A minibinder against an alphaproteobacterial thioesterase

The starting design is a 63-residue minibinder whose fold includes an opening strand and two helices joined by a loop. Its target is a thioesterase from Alphaproteobacteria, on which it has no reliably predicted position. All structures and binding effects described here come from computation, not from measurement.

Target sequence: MDIDPRLFTLDVMVKPEWIDEYGHLNMAYYVLICDHATAAFWDAMNAPLVQDQRDGGEYAVVETHVNYLDEVREGDPVLVTTQLLSADTKRYRLFHRMYHAEKGYLAATNEVMSLGFNLNTRGMMEFVPAAYERMQETVAAHAGIERHNNIGRAIGQPRKG

Starting binder sequence: KRYRFILEVVDESAEEYKKRFEKIQKEGEEAIKRMSEERLLKFYRQLRQFARVFGLELELEEI

Backbone model:
């Protein structure tokens, strides 16, 4: 497992309550684990701003796409990497890779589209300037990193590798 | 108790980014004065993640 040091990382241990009756991680909890990585990314873009300084600004996931590639079990160490694929003033798109951290195999990929959202007006909101600047810097830093074949893949579309 | 951030260059190619992150370090130090310890540790982990994108390491030190 060779992880580009420019990627964001999150270490997660698979919890007993995430396991289905067959002893494997339930499909919904792959999404939960990756969502923790989405939240961590958002916090990194906005730190150290507190809620008042963001004028009610948050993010809302508007689309998520998961490819399930292999199984993980209770107590397995998981590593999630996060690549920022694109961002404009209102939207950002992430690509998560979920690995078994010890065995090194890729267990899932997750592509997520998020939208800037204002909790007070209940509508779309542009990112605060400092957060958008960090997103632009991150897109540039991530631009040389390989784009996985699952990026942009539709449900039912054959895998290329 | 009070905390400070320490910013270190891990990759020599990252020296040019150090000044950019010194501003983030100072803003973080002001913000953490008003945070619970639990929120501070979460904030620190997120800032550390961002610094690592550019070859920098952010450490948290108790004063």
């Amino acid at each position: 497992m060779d992880i580009d040091p420019r990627l964001f990382t999150l270490d997660v241990m698979v919890k007993p309550e995430w396991i289905d009756e067959y002893g494997h991680l339930n499909m919904a909890y792959y999404v939960l684990i990756c969502d923790h990585a989405t939240a961590a990314f958002w916090d990194a873009m906005n730190a150290p701003l507190v809620q008042d300084q963001r004028d009610g600004g948050e993010y809302a996931v508007v689309e998520t796409h998961v490819n399930y590639l292999d199984e993980v079990r209770e107590g397995d160490p998981v590593l999630v990497t996060t690549q920022l694929l694109s961002a404009d003033t209102k939207r950002y798109r992430l690509f998560h890779r979920m690995y078994h951290a010890e065995k090194g195999y890729l267990a899932a990929t997750n592509e997520v589209m998020s939208l800037g959202f204002n909790l007070n007006t209940r509508g779309m909101m542009e990112f605060v300037p400092a957060a958008y600047e960090r997103m632009q810097e991150t897109v540039a830093a991530h631009a040389g990193i390989e784009r996985h074949n699952n990026i942009g893949r539709a449900i039912g579309q054959p895998r290329k590798g | 108790k009070r905390y400070r951030f320490i910013l270190e260059v891990v990759d020599e190619s990252a020296e040019e980014y150090k000044k950019r992150f010194e501003k983030i370090q100072k803003e973080g130090e002001e913000a953490i004065k008003r945070m619970s310890e639990e929120r501070l540790l979460k904030f620190y982990r997120q800032l550390r993640q961002f610094a690592r994108v550019f070859g920098l390491e952010l450490e948290l030190e108790e004063i």

Trial 1 makes Gln46Tyr in the binder's second helix. This form is predicted to perform worse than the starting design, which remains the current lead. A flexible amide becomes a bulky aromatic ring, but neither form settles clearly on the target, so no contact explains the loss.

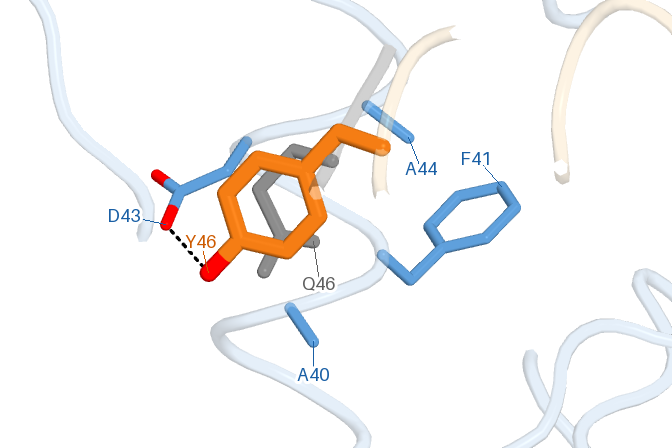
Gln46Tyr, with the old side chain in gray, the new one in orange, and target residues Ala40, Phe41, Asp43 and Ala44 in blue. Dashes in these pictures mark polar contacts in a single prediction; the text goes by what most predictions agree on, which may be fewer bonds.

In trial 2, Phe54Trp appears to impair predicted binding. The mutation keeps an aromatic side chain near the end of the second helix but enlarges it. The indole may be too big, although the binder's placement is too uncertain to tell.

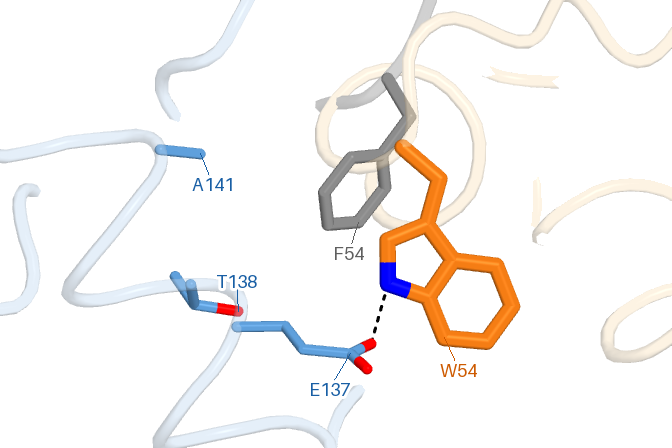
Phe54Trp with target residues Glu137, Thr138 and Ala141.

Trial 3 tests Phe43Trp, whose predicted affinity is similar to the current lead's. The same ring enlargement is tolerated earlier in the second helix, but it gives the binder no definite place on the target and is not kept.

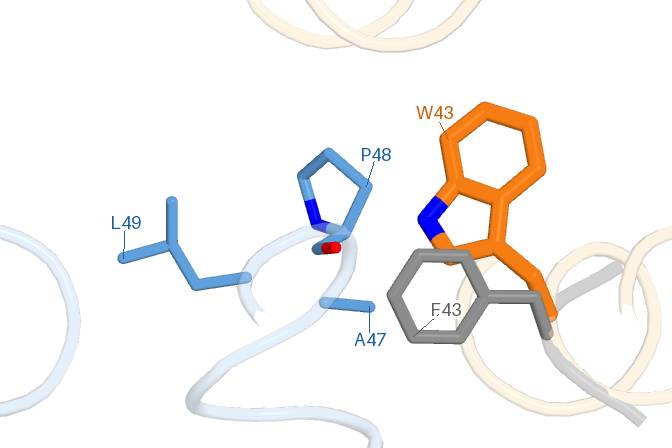
Phe43Trp with target residues Ala47, Pro48 and Leu49.

In trial 4, Leu47Val + Phe54Arg produces looser computed binding than the current lead. Both lie in the second helix, where valine is a poorer helix former than leucine and arginine puts a charge in place of a hydrophobic ring. Either could be responsible, and there are no dependable contacts to judge by.

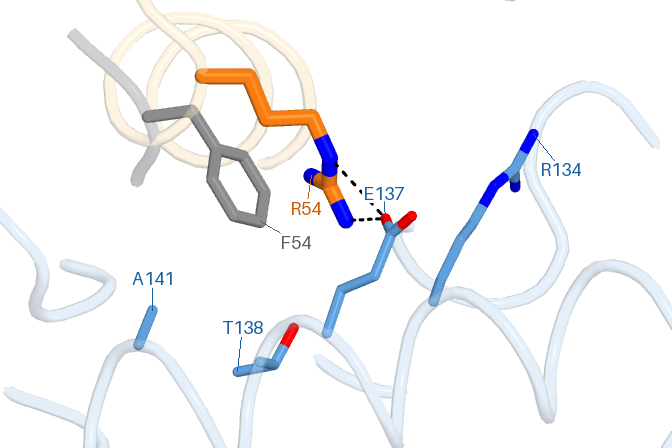
Phe54Arg with target residues Arg134, Glu137, Thr138 and Ala141.

For trial 5, Arg20Met + Phe50Tyr, the prediction is that binding goes up. The binder now takes a definite position, with Met20 of its first helix against target Glu137 and Tyr50 of its second against target Met45 and Arg134. Methionine can lie along the carbon stem of a glutamate, while tyrosine keeps the ring and adds a hydroxyl suited to partly polar surroundings. Their contributions cannot be separated, and both are carried into the new lead.

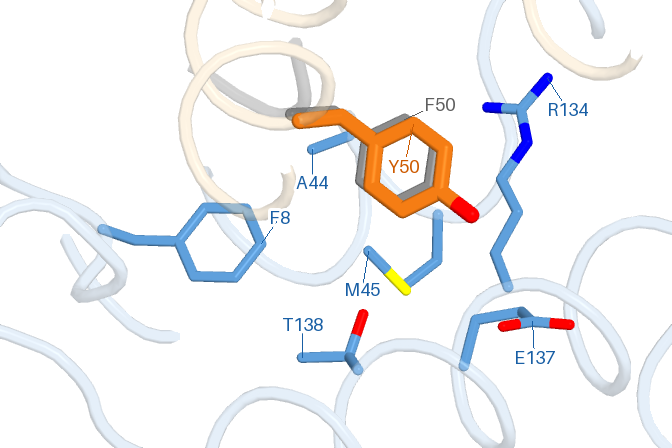
Phe50Tyr with target residues Phe8, Met45, Arg134 and Glu137.

With Leu47Ile + Val53Gln, in trial 6, binding is expected to deteriorate. In the current lead, binder Leu47 only grazes target Ala47 and Arg134, while Val53, farther along the second helix, rests on target Phe8. The variant loses its clear placement. A longer, polar glutamine may suit that ring poorly, though the branched isoleucine could also contribute.

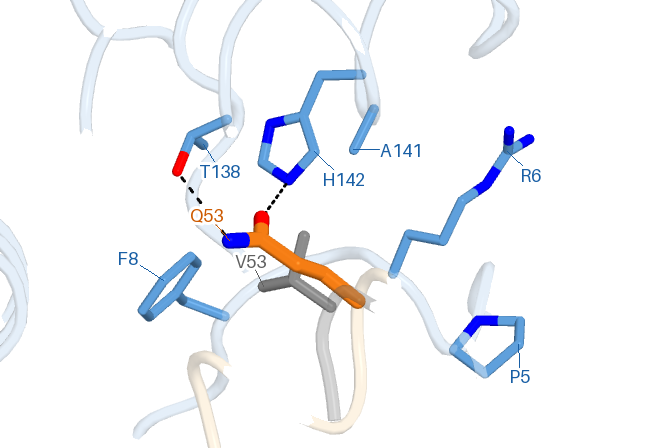
Val53Gln with target residues Pro5, Arg6, Phe8 and His142.

Trial 7 makes Met20Glu + Phe54Met, a form predicted to perform worse than the current lead. Beforehand, binder Met20 and Phe54 both lie against target Glu137, and Phe54 also meets target Ala141. Afterward, the binding position is uncertain. Repulsion between the new glutamate and Glu137 is a plausible cause, as is the loss of the flat ring.

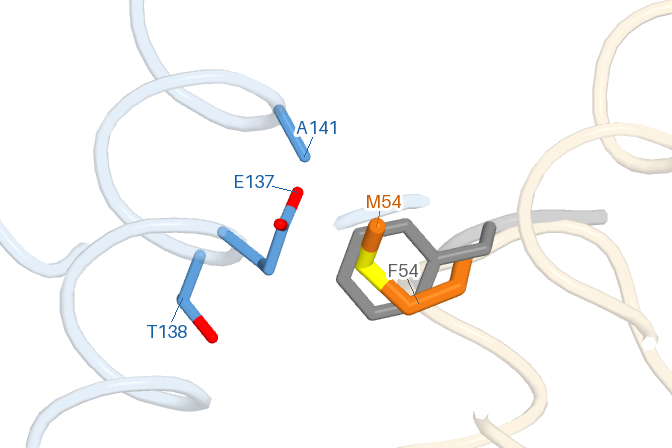
Phe54Met with target residues Glu137, Thr138 and Ala141.

In trial 8, Val53Trp appears to impair modelled binding severely. The compact valine fits against target Phe8, whereas the tryptophan variant cannot be placed with confidence. This site probably lacks room for an indole, however attractive an aromatic partner for Phe8 might seem.

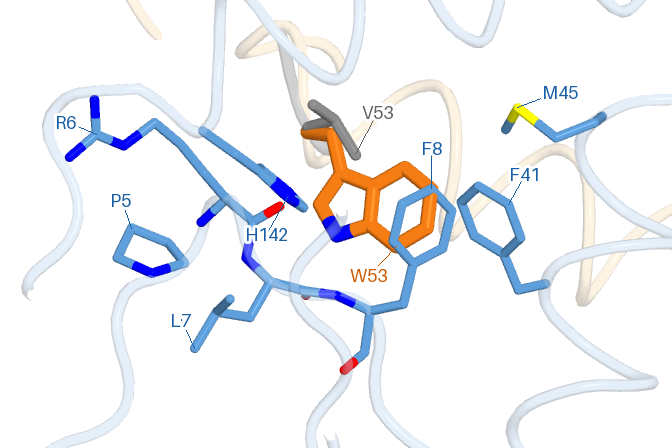
Val53Trp, with the variant laid onto the earlier design's pose, among target residues Pro5, Arg6, Phe8, Phe41, Met45 and His142.

Trial 9 tests Gln46Leu, whose computed affinity is close to the current lead's. Binder Gln46 hydrogen-bonds to target Asp43 and lies against it and Ala47. Leucine gives up the bond and instead covers target Ala40, Asp43 and Ala44, an alanine-rich patch suited to a nonpolar group. Elsewhere, binder Lys23 gains a salt bridge to target Glu133, and binder Ile24 and Tyr50 reach target Arg134 and Phe8 respectively, while binder Ala31 leaves target Pro48. Gains and losses seem to cancel, and glutamine stays.

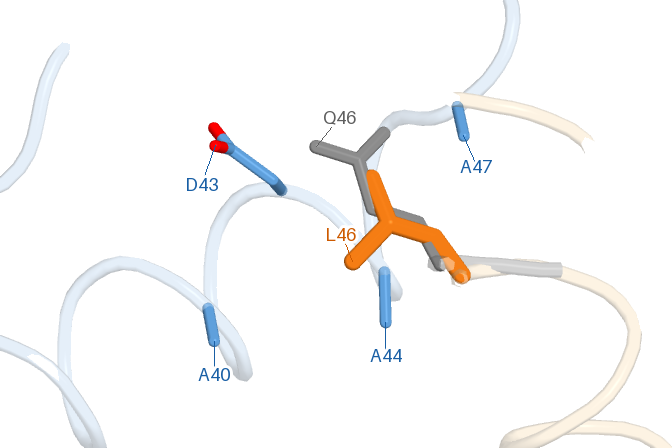
Gln46Leu with target residues Ala40, Asp43, Ala44 and Ala47.

In trial 10, Gln46Ala + Tyr50Glu gives looser predicted binding than the current lead. Alanine cannot make the hydrogen bond to target Asp43, and glutamate removes the ring that lies against target Met45 and Arg134. Although an acid could in principle pair with that arginine, the variant has no settled position. Neither mutation can be blamed alone.

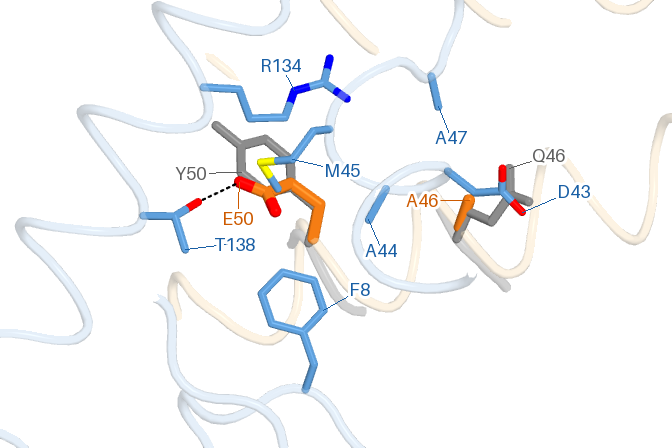
Gln46Ala + Tyr50Glu with target residues Phe8, Asp43, Met45, Ala47 and Arg134.

For trial 11, Met35Phe, the computed verdict is that binding rises. Methionine, in the loop between the binder's helices, has no lasting contact, but phenylalanine rests on target Val50. A rigid ring may cover this hydrophobic spot more steadily. The wider interface also shifts: binder Lys23 forms salt bridges with target Glu133 and Glu137, and binder Glu27 with target Arg134. In exchange, binder Ala31 leaves target Pro48, and target Asp43 loses its salt bridge to binder Lys42 and its hydrogen bond to binder Gln46. The variant becomes the current lead.

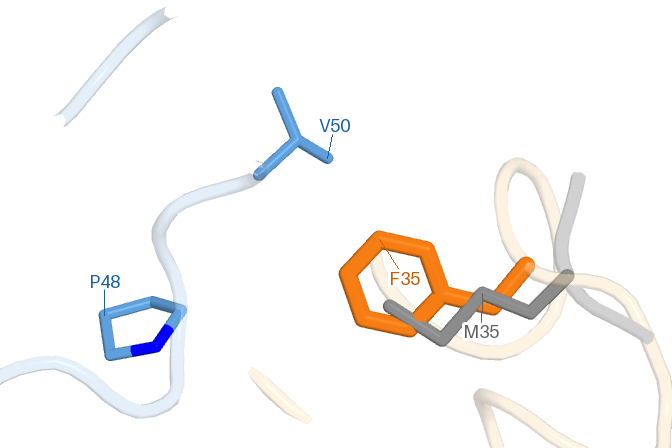
Met35Phe, with the old binder laid onto the new pose, beside target residues Pro48 and Val50.

With Gln49Asn, in trial 12, binding is expected to deteriorate sharply. From the second helix, binder Gln49 lies against target Phe8 and hydrogen-bonds to both the backbone and the side chain of target Thr9. Asparagine keeps the packing and the backbone bond but loses the side-chain bond. It carries the same amide on a stem one carbon shorter, which suggests that reach matters here.

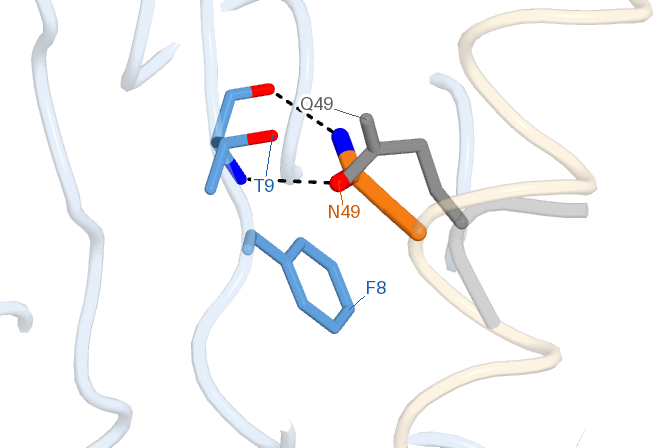
Gln49Asn with target residues Phe8 and Thr9.

Trial 13 makes Arg34Ile at the end of the binder's first helix, and this form is predicted to fare worse than the current lead. Arginine only brushes target Val50 and Gln53, and isoleucine makes no consistent contact. So small a change hardly explains the result, though a long, polar side chain may simply suit this helix end better.

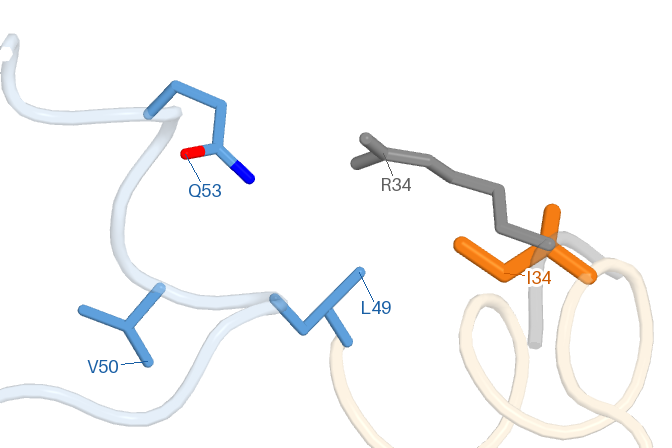
Arg34Ile with target residues Leu49, Val50 and Gln53.

In trial 14, Leu47Thr appears to improve predicted binding greatly. Where leucine scarcely reaches target Arg134, threonine forms a hydrogen bond with it. Binder Lys23 also settles against target Glu137, while binder Tyr50 leaves target Met45. The likely advantage is a hydroxyl that gives the arginine a polar partner. Valine and isoleucine share threonine's branching but lack this group, which fits their earlier results, although neither was tested alone. Thr47 joins the current lead.

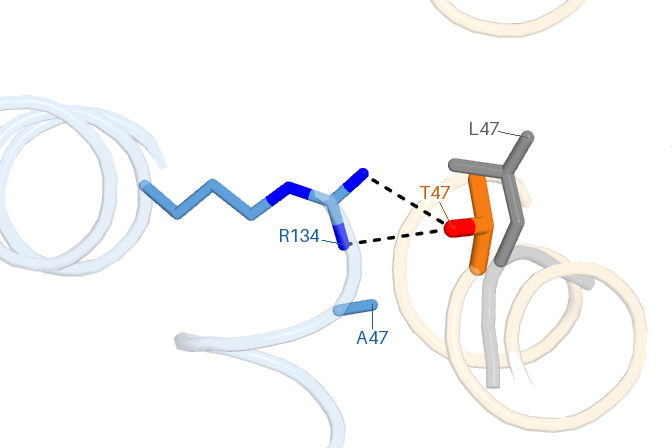
Leu47Thr with target residues Ala47 and Arg134.

Trial 15 tests Val53Thr, whose modelled affinity about matches the current lead's. Packing against target Phe8 gives way to a hydrogen bond with the backbone of target Arg6. Threonine is nearly the size of valine, unlike glutamine or tryptophan, so compactness may matter more here than polarity. The lead keeps valine.

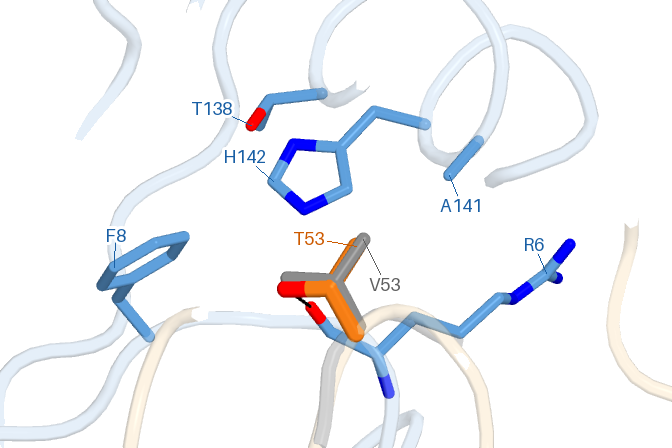
Val53Thr with target residues Arg6, Phe8, Thr138, Ala141 and His142.

In trial 16, Phe35Leu + Arg39Glu produces weaker computed binding than the current lead. Leucine only skims target Val50, which the ring covers. Binder Arg39, early in the second helix, hydrogen-bonds to the backbone of target Ala47 and Leu49, despite lying near the like charge of target Arg54. Glutamate removes that repulsion and leans on Val50, but cannot donate hydrogen bonds to backbone carbonyls. The lost bonds, the reduced loop packing, or both may outweigh the relief.

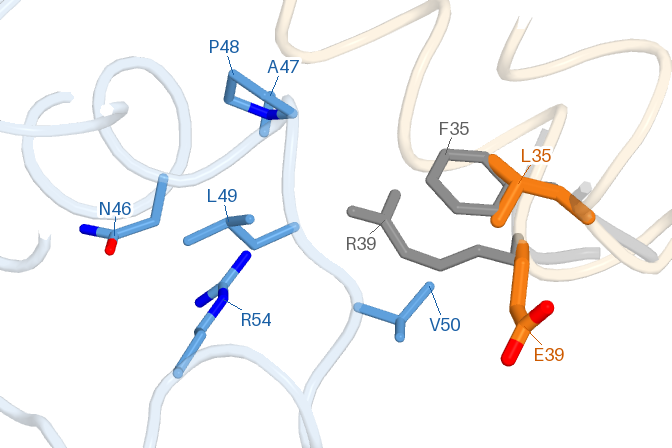
Phe35Leu + Arg39Glu with target residues Ala47, Leu49, Val50 and Arg54.

For trial 17, Glu8Thr, the prediction is that binding stays flat. Threonine generally suits a strand, but neither side chain at this position in the binder's first strand keeps contact with the target. The mutation is not retained.

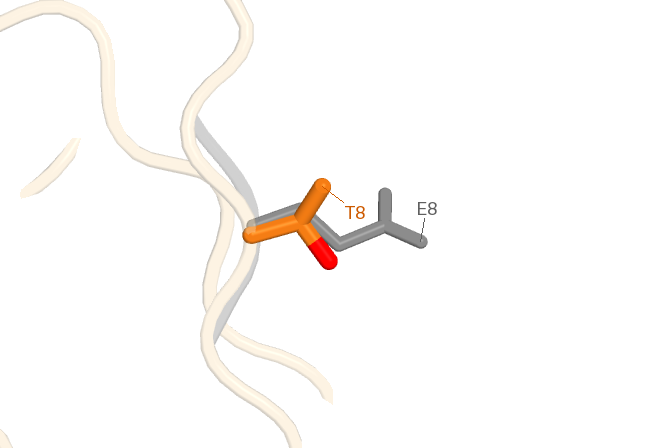
Glu8Thr, with no target residue near enough to be drawn.

With Glu27Leu, in trial 18, binding is expected to weaken greatly. Glu27, in the binder's first helix, forms a salt bridge with target Arg134, which the uncharged leucine merely brushes. Binder Lys23 also stops packing against target Glu137, and binder Arg39 loses its bond to the backbone of target Ala47 while moving away from target Arg54. The salt bridge may therefore help hold both helices in position.

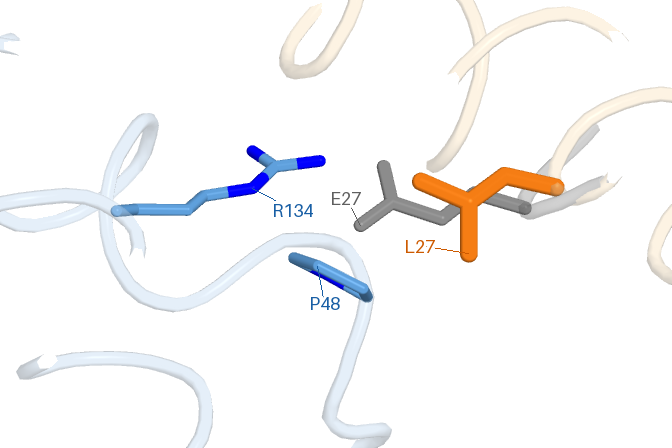
Glu27Leu with target residues Pro48 and Arg134.

Trial 19 makes Phe54Asn, a form predicted to perform far worse than the current lead. The phenyl ring lies against target Glu137 and Ala141, whereas the small amide hardly reaches either, and new packing between binder Glu27 and target Pro48 does not compensate. Together with the earlier tryptophan, arginine and methionine variants, the latter two paired with other mutations, this suggests a preference for a nonpolar ring of moderate size.

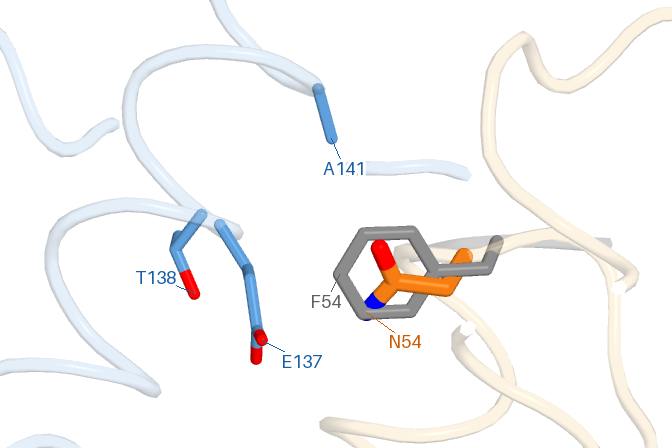
Phe54Asn with target residues Glu137, Thr138 and Ala141.

The best design overall is the lead from trial 14, Arg20Met + Met35Phe + Leu47Thr + Phe50Tyr. It is predicted to bind far better than the starting design, through a confidently modelled interface.

Final binder sequence: KRYRFILEVVDESAEEYKKMFEKIQKEGEEAIKRFSEERLLKFYRQTRQYARVFGLELELEEI

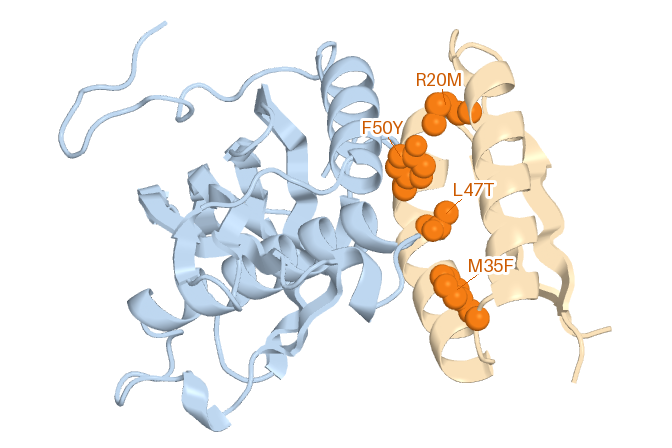
The whole final complex, with the target in pale blue, the binder in pale orange, and the side chains that differ from the start as orange spheres.

The predictions favor a binder that meets the target's charged helix with both polar partners and packing. Target Arg134 takes an acid at binder position 27 and a small hydroxyl side chain at 47, while target Glu133 and Glu137 take a lysine at 23. Binder Tyr50 lies against Arg134 and, in the final complex, hydrogen-bonds to Glu137. Binder Met20 and Phe54 also rest on Glu137, with the phenyl ring extending to target Ala141.

Around target Phe8 and Thr9, the favored binder residues are an amide with glutamine's reach at 49 and a compact side chain at 53. Along the target's stretch from Ala47 to Val50, they are aromatic rings at binder positions 35 and 43 and, less certainly, an arginine at 39 to bond with the backbone. Binder position 46 accepts glutamine or leucine. The predictions count most strongly against bulk at 53, a shorter amide at 49, a hydrophobic replacement for the acid at 27, and a small polar residue in place of the ring at 54.